# Side-chain substitutions in a minibinder for Pcc1

The target is the transcription factor Pcc1 from a flowering plant (Mesangiospermae), possibly a single domain of it. Its binding site is a β-strand and the helical surface beside it. All structures and binding outcomes here are computed, and none has been measured.

Target sequence: MAAAVASNLADKQTQWDFSCDLEVDFGSEENASIVHAALAVDKELQPDKVKRHMSISGGKLSVHFEAVEARFLRASFSAFTDILTLATKTIEEFGEGK

Starting 88-residue binder: QNRRRRRKRYRLELRRKFRAPNGVILDIRVSFTINSEGDPDNFPAFLKRLIRPFLSFLESLEGGPDEISAEFRPDSDEDFEIDIDELV

This is the structural model for those sequences.
Amino acid sequence: MAAAVASNLADKQTQWDFSCDLEVDFGSEENASIVHAALAVDKELQPDKVKRHMSISGGKLSVHFEAVEARFLRASFSAFTDILTLATKTIEEFGEGK
Amino acid sequence: QNRRRRRKRYRLELRRKFRAPNGVILDIRVSFTINSEGDPDNFPAFLKRLIRPFLSFLESLEGGPDEISAEFRPDSDEDFEIDIDELV
């Protein structure tokens, strides 16, 4: 049983109730950097609805999304995965891992 | 009317590991976290819509195994059952 504590604060504050963490190990720093560079050109269009944070470490790409509503998370994540698909296919064709 | 609501955390973790044709091994992990003041009325359909872009990404990859693993860990007093076939 929960208190109605947020009744006076939640009405006035942005709540980032939806989040997604994506981690992909591409096996090399070069591969991760290629993907990161491709994704970095996409800019946040609605920063009051969705935030995206992205970093690479070693061969791993880490991305964090948070959004105020599921539809904004889904839309931003969908646009991101379109670019991720293209970048990953480039890695599959030309990347280091052999 | 003042209704007391517990904010609940729901987490779904999806992972796929596969070997691309060029020998690159990809280890892909995504987790979705939802903080809500109540229970979603149609939670399986809600989750399916949320993860669909990621599933489309996974389907676009070549050479890997078809197996997708999923782990659902609700942070609530209520049990949730997820049919993995409804998500894929």
């Amino acid at each position: 049983m929960a208190a109605a504590v947020a009744s006076n604060l939640a009405d006035k504050q942005t709540q980032w109730d939806f989040s997604c963490d994506l981690e992909v190990d591409f096996g090399s720093e070069e591969n991760a950097s290629i993907v990161h560079a491709a994704l970095a050109v996409d800019k946040e269009l609605q920063p009051d609805k969705v935030k995206r944070h992205m970093s690479i470490s070693g061969g791993k790409l880490s991305v964090h999304f948070e959004a105020v509503e599921a539809r904004f998370l889904r839309a931003s994540f969908s646009a991101f995965t379109d670019i991720l698909t293209l970048a990953t296919k480039t890695i599959e064709e030309f990347g280091e891992g052999k | 009317q003042n209704r007391r609501r517990r904010r609940k955390r729901y987490r779904l973790e999806l992972r796929r590991k596969f070997r691309a044709p060029n020998g690159v091994i990809l280890d892909i992990r995504v987790s979705f976290t939802i903080n809500s003041e109540g229970d979603p009325d149609n939670f399986p359909a809600f989750l399916k819509r949320l993860i669909r872009p990621f599933l489309s990404f996974l389907e676009s990859l070549e050479g890997g195994p078809d197996e997708i693993s999923a782990e659902f860990r609700p942070d609530s007093d209520e049990d949730f059952e997820i049919d993995i076939d409804e998500l894929v």

The binder's second strand pairs with target residues D17 to D25, while its first helix lies against target residues A70 to T88. Each mutant is compared with the parent sequence, the best design up to that point. Substitutions are always in the binder, and target residues are identified as such.

## R4E

Can R4E be regarded as beneficial for engaging the target? No, it is predicted to be inconsequential. Neither arginine nor glutamate makes a lasting target contact from this loop, which probably explains why reversing the charge matters so little.

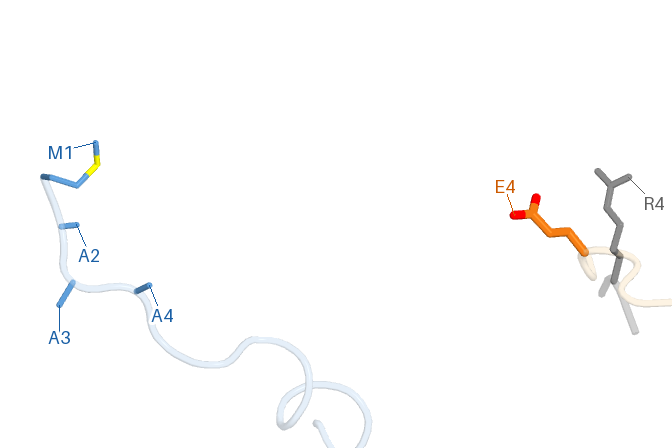
R4E near target M1 to A4, with the old side chain gray, the new one orange and target residues blue. Throughout, dashed lines are the polar contacts of just the one model drawn; only those that persist from model to model count as bonds in the text.

## R4N+E62L

Is the binder improved by R4N+E62L? It appears not; predicted binding is about the same. Position 4 stays unengaged. In another loop, leucine 62 replaces a like-charge encounter with target E92 by side-chain packing. Lost hydrogen bonds, from R7 to target Q15 and N22 to target I91, may offset that relief.

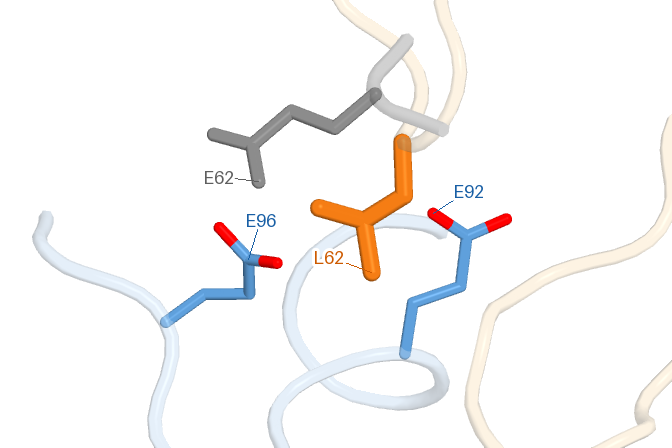
E62L with target E92 and E96.

## F32A

Is F32A a better binder, a worse one, or equivalent? It is predicted to be worse. On the second strand, F32 rests against target C20 and F77, and alanine probably leaves that hydrophobic space unfilled. The mutant cannot be placed reliably, so its contacts are unknown.

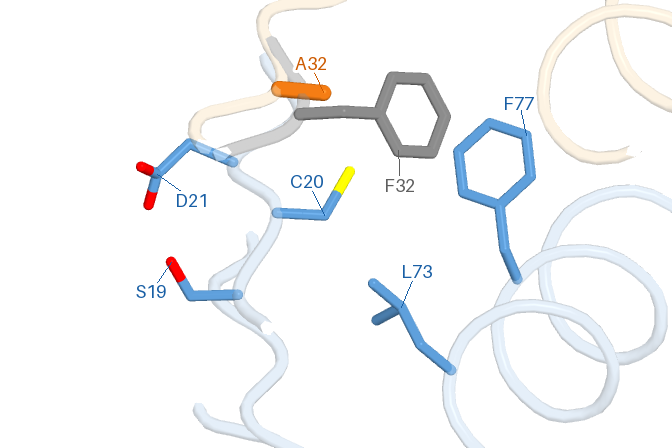
F32A with target C20, L73 and F77.

## I25E

How does I25E alter the interaction? The modelled interaction is essentially unaltered. Both side chains only graze target D25, F26 and G27, suggesting that this second-strand position is peripheral enough to accept a charge.

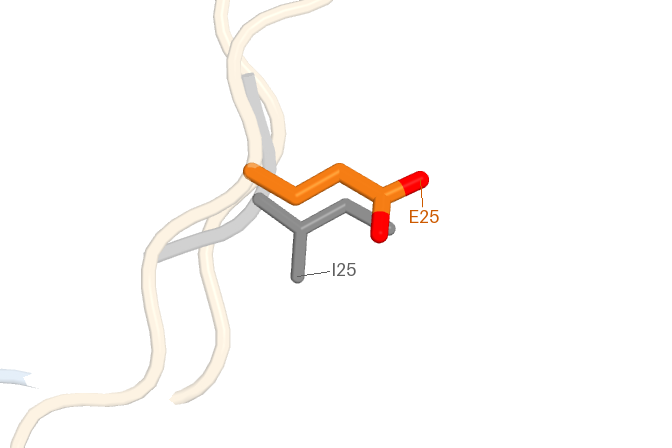
I25E, with no target residue close enough to draw.

## L26F+F57I

Is L26F+F57I beneficial? No, it is inconsequential in the prediction, although the pose shifts. On the second strand, phenylalanine 26 keeps leucine's contact with target F26 and adds target V24, L84 and T88. Helix position 57 moves from target T81, L84 and T85 to F77, S78 and T81. Gains and losses may balance.

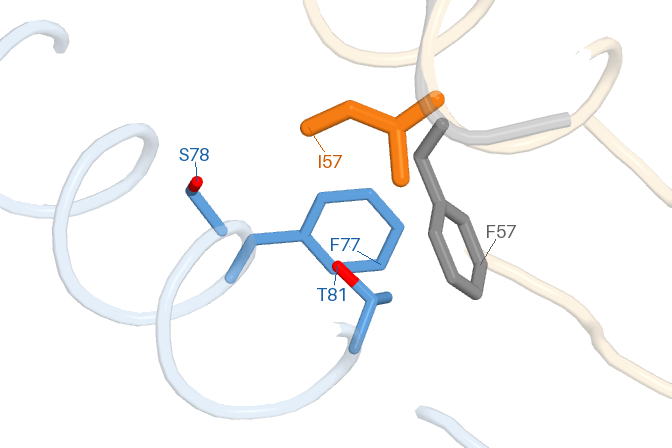
F57I with target F77, S78 and T81, the old binder overlaid on the new pose.

## A20L

Does A20L improve the binder? It appears so; predicted binding is stronger. This first-strand position gives up alanine's contact with target E92 and only brushes target T88, while neighboring P21 now meets target E92. Leucine may reposition the adjoining turn, but the contacts do not clearly explain the gain. A20L joins the parent sequence.

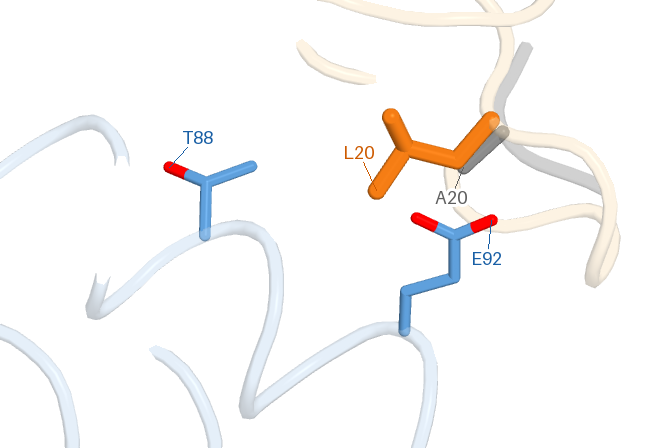
A20L with target T88 and E92.

## L26S+V30M

Is L26S+V30M better, worse, or equivalent? It is a worse binder in the model. Serine 26 trades packing against target F26 for a hydrogen bond to the target D25 backbone. Along the same strand, methionine 30 reaches beyond target L22 to C20 and F77, while N22 loses its hold on target I91 and E92. Lost hydrophobic cover or crowding could be responsible.

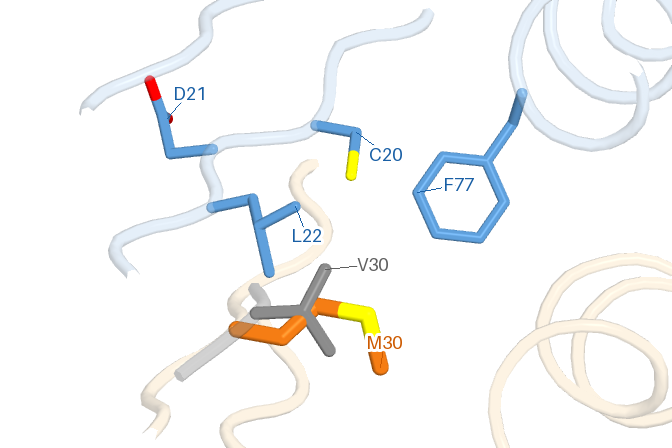
V30M with target C20, L22 and F77.

## R7H+F46M

What does R7H+F46M do to the interaction? It leaves the predicted interaction about the same. On the first strand, histidine loses arginine's hydrogen bond to target Q15 and salt bridge to target D17, so these seem dispensable here. In the helix, methionine preserves phenylalanine's hydrophobic contacts with target F18 and A70.

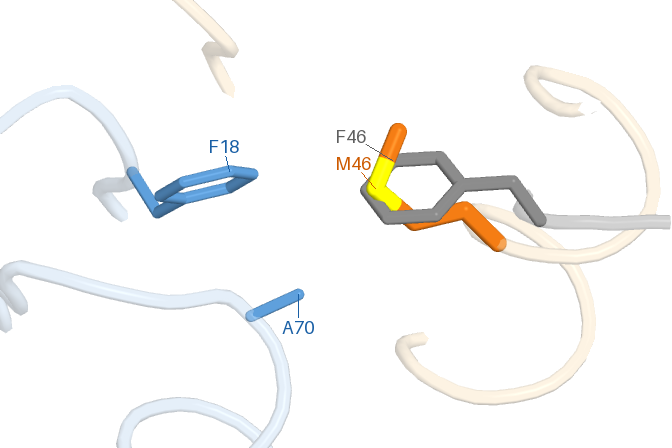
F46M with target F18 and A70.

## V30R

Can V30R be considered beneficial? No, it is predicted to be highly detrimental. Valine sits against target L22 midway along the paired strand, where a long, charged side chain would probably be costly to bury. No dependable pose emerges to confirm this.

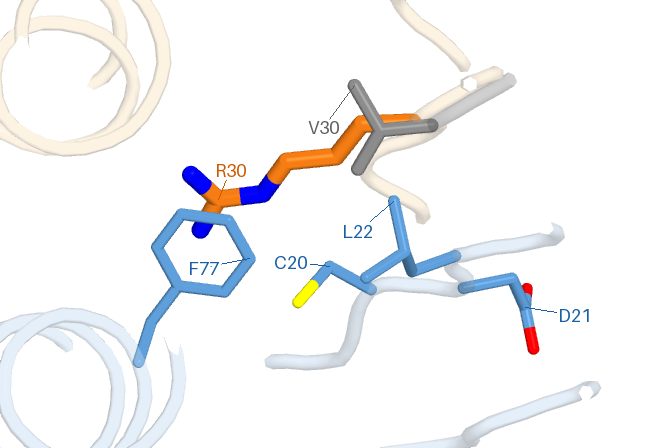
V30R with target C20, L22 and F77.

## R29K

Is the binder improved by R29K? It appears not; computed binding hardly changes. Lysine retains the backbone pairing with target E23 and forms a salt bridge to it, consistent with either positive side chain suiting this position. Elsewhere, N22 loses its contacts with target E92.

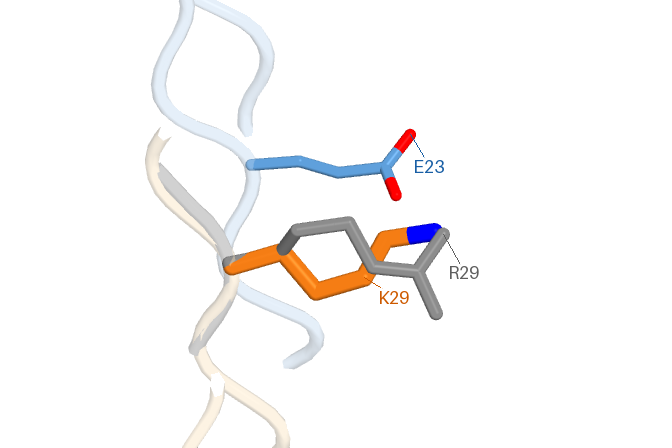
R29K with target E23.

## I28L

Is I28L better, worse, or equivalent? Worse, by prediction. Both isomers touch target V24, but the mutant loses N22's hydrogen bond to target E92 and L61's contact with target T88. Isoleucine's β-branched shape, well suited to strands, may hold the surrounding interface in place.

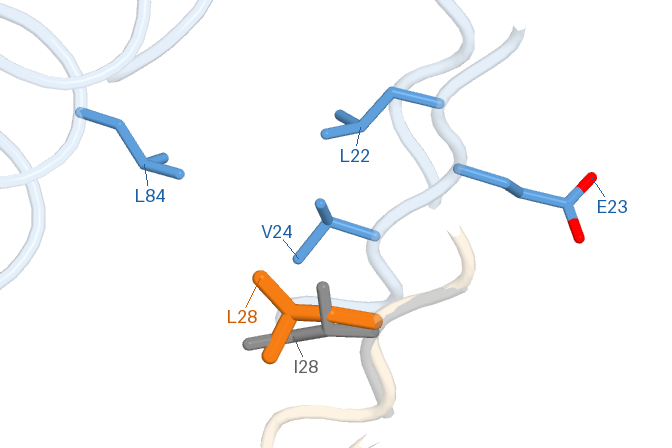
I28L with target L22, V24 and L84.

## L50M+P53W

How does L50M+P53W alter the interaction? The modelled interaction is diminished. In the helix, position 50 moves from target L73 to R74, while tryptophan 53 keeps proline's contacts with target F77 and S78 but loses R74. The bulky ring may fit poorly between helices, though neither substitution is tested alone.

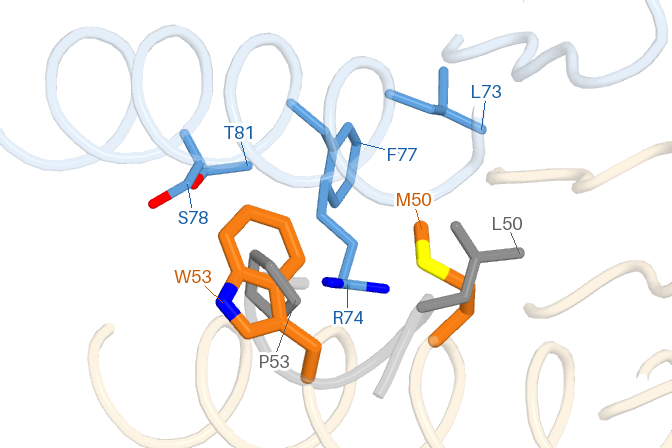
P53W and L50M with target L73, R74, F77, S78 and T81.

## R7K+F32L

Is R7K+F32L beneficial? No, it is computed to be detrimental. Lysine keeps the salt bridge to target D17 but not the hydrogen bond to target Q15. Leucine 32 loses target F77 and merely skims target S19, C20 and L73. Given F32A, the missing ring is the likelier cause.

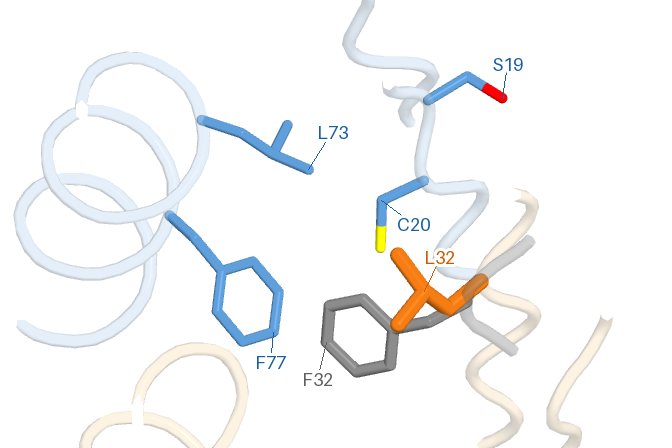
F32L with target C20, L73 and F77.

## R5A

Does R5A improve the binder? It appears not; predicted binding holds roughly steady. Neither residue has a stable target partner in this loop, so trimming the side chain seems to cost little.

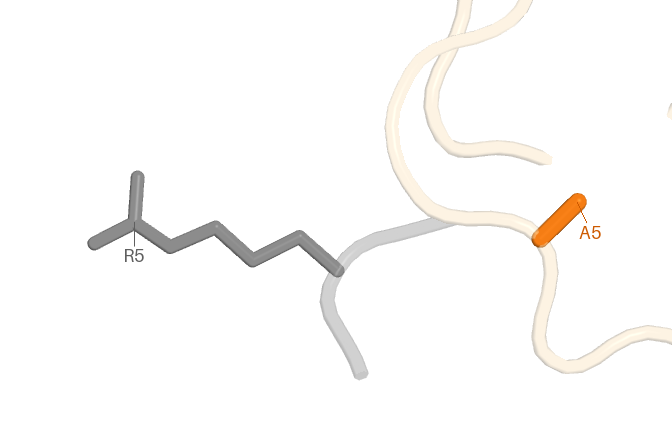
R5A, with the old binder overlaid on the new pose and no target residue close enough to draw.

## R7F+R29M

Is R7F+R29M better, worse, or equivalent? The prediction is a worse binder. Phenylalanine 7 gives up target Q15 and D17, while methionine 29 keeps the backbone pairing with target E23. Removing positive charges near an acidic strand may hurt. Since R7H+F46M is tolerated, position 29 is a plausible but unproven cause.

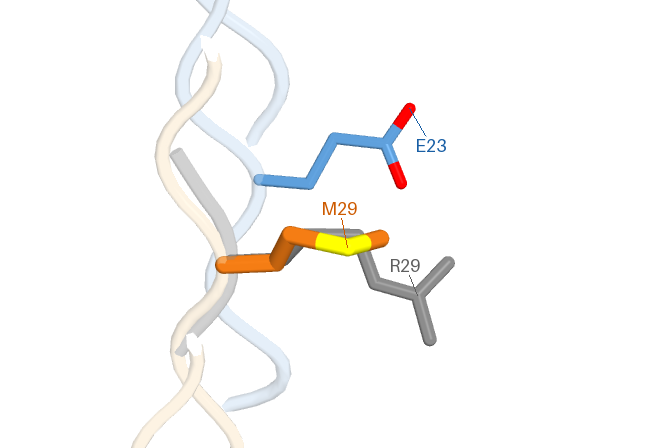
R29M with target E23.

## V24L+I25P

What does V24L+I25P do to the interaction? The predicted interaction is enhanced. Both positions begin the second strand and touch the target only lightly: 24 shifts from target F26 and N31 to N31 and I91, and 25 stays near target D25 and F26. Proline might stiffen this segment, but the contacts offer no clear explanation. Both substitutions enter the parent sequence.

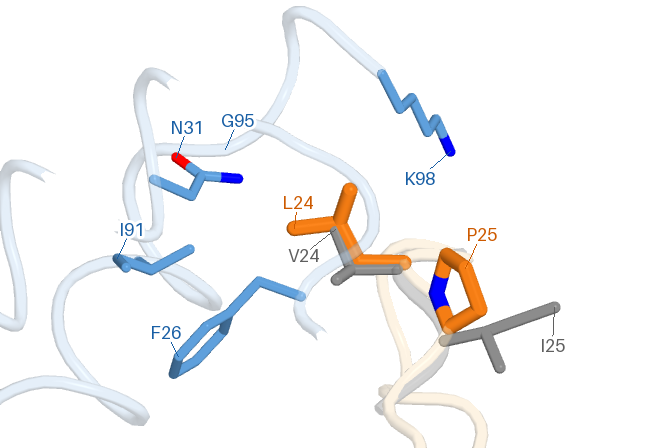
V24L and I25P with target F26, N31 and I91.

## L26N+N35V

Can L26N+N35V be regarded as beneficial? No, it is predicted to be strongly detrimental. Asparagine 26 still touches target F26 and adds a hydrogen bond to the target G27 backbone. Valine 35 loses the backbone pairing with target D17, and N22 lets go of target E92. Disturbing both ends of the paired strand may explain the large drop.

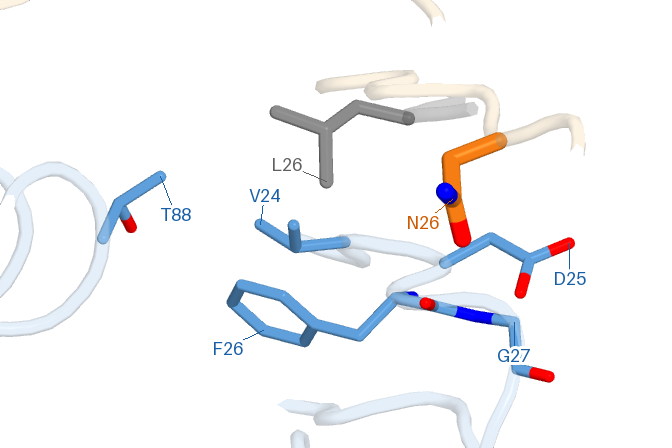
L26N with target V24, D25, F26 and G27.

## L20R+R29H

Is the binder improved by L20R+R29H? It appears not; predicted binding worsens. In the current parent sequence, L20 lies against target E92 and R29 forms a salt bridge with target E23. Arginine 20 gains a salt bridge to target E92 but P21 and N22 lose their packing there, while histidine 29 keeps only its backbone pairing. The new ion pair apparently cannot repay these losses.

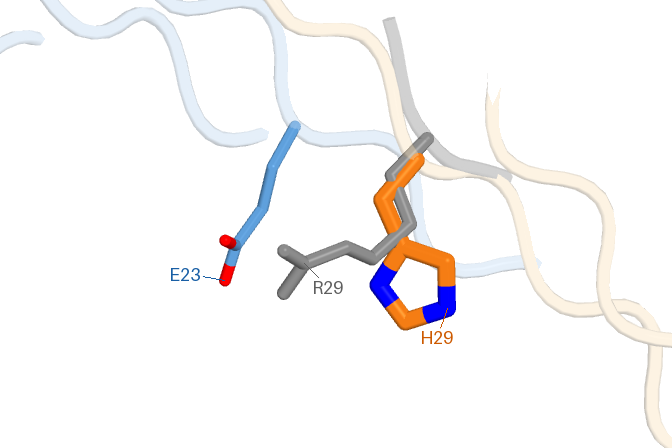
R29H with target E23.

## N22R+S31I

Is N22R+S31I better, worse, or equivalent? It is predicted to be a better binder. Loop residue 22 still touches and hydrogen-bonds to target E92, now through its own backbone, and isoleucine 31 preserves the pairing with target D21. L24 gains target E92, F57 gains target T81 and L61 gains target T85, though some other contacts lapse. Arginine may suit the acidic surroundings and isoleucine the strand, but their effects cannot be separated. Both are kept.

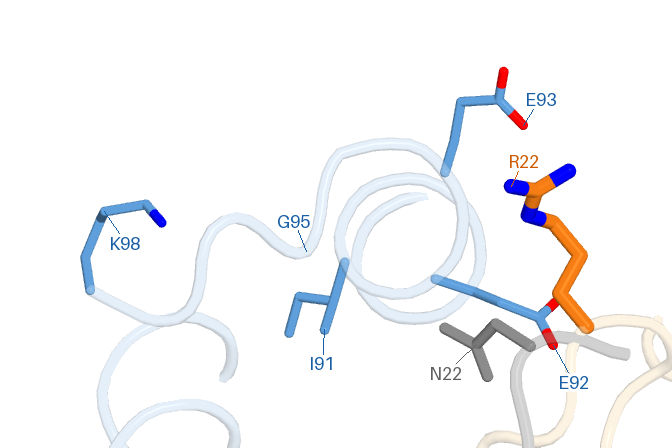
N22R with target I91, E92 and E93.

## What Pcc1 wants from a binder

The best design carries A20L+N22R+V24L+I25P+S31I. It is predicted to bind far better than the starting design, with a confidently modelled interface.

Final sequence: QNRRRRRKRYRLELRRKFRLPRGLPLDIRVIFTINSEGDPDNFPAFLKRLIRPFLSFLESLEGGPDEISAEFRPDSDEDFEIDIDELV

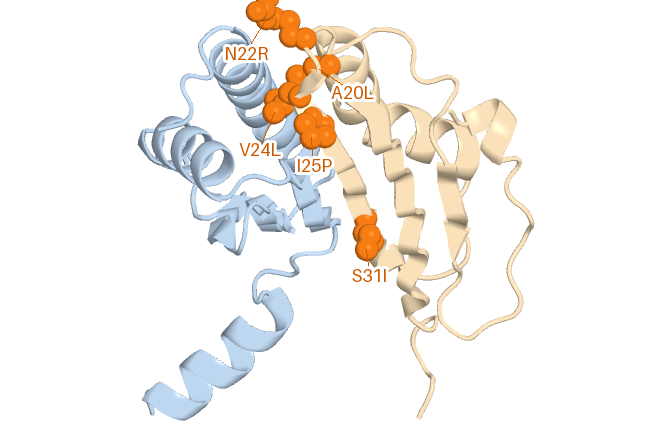
The final complex, with the target pale blue, the binder pale orange and side chains that differ from the start as orange spheres.

The predictions favor an unbroken strand pairing, with binder positions 27, 29, 31, 33 and 35 hydrogen-bonded along target D25 to D17. Between these, hydrophobic side chains carry the interface: leucine or possibly phenylalanine at 26, isoleucine at 28, valine at 30, phenylalanine at 32 and isoleucine at 34. A positive residue at 29 appears to suit target E23.

The binder's helix supplies further hydrophobic cover through F46, P53, F54, F57 and L61. Near target E92, the models favor leucine at 20, with the pairs V24L+I25P and N22R+S31I adding further predicted gains. Positions 4 and 5 appear tolerant.

The predictions argue against charge at 30, a smaller side chain at 32 and even leucine at 28. Polar residues at 26, uncharged ones at 29, valine at 35, tryptophan at 53 and arginine at 20 also warrant caution, although that evidence comes only from double mutants.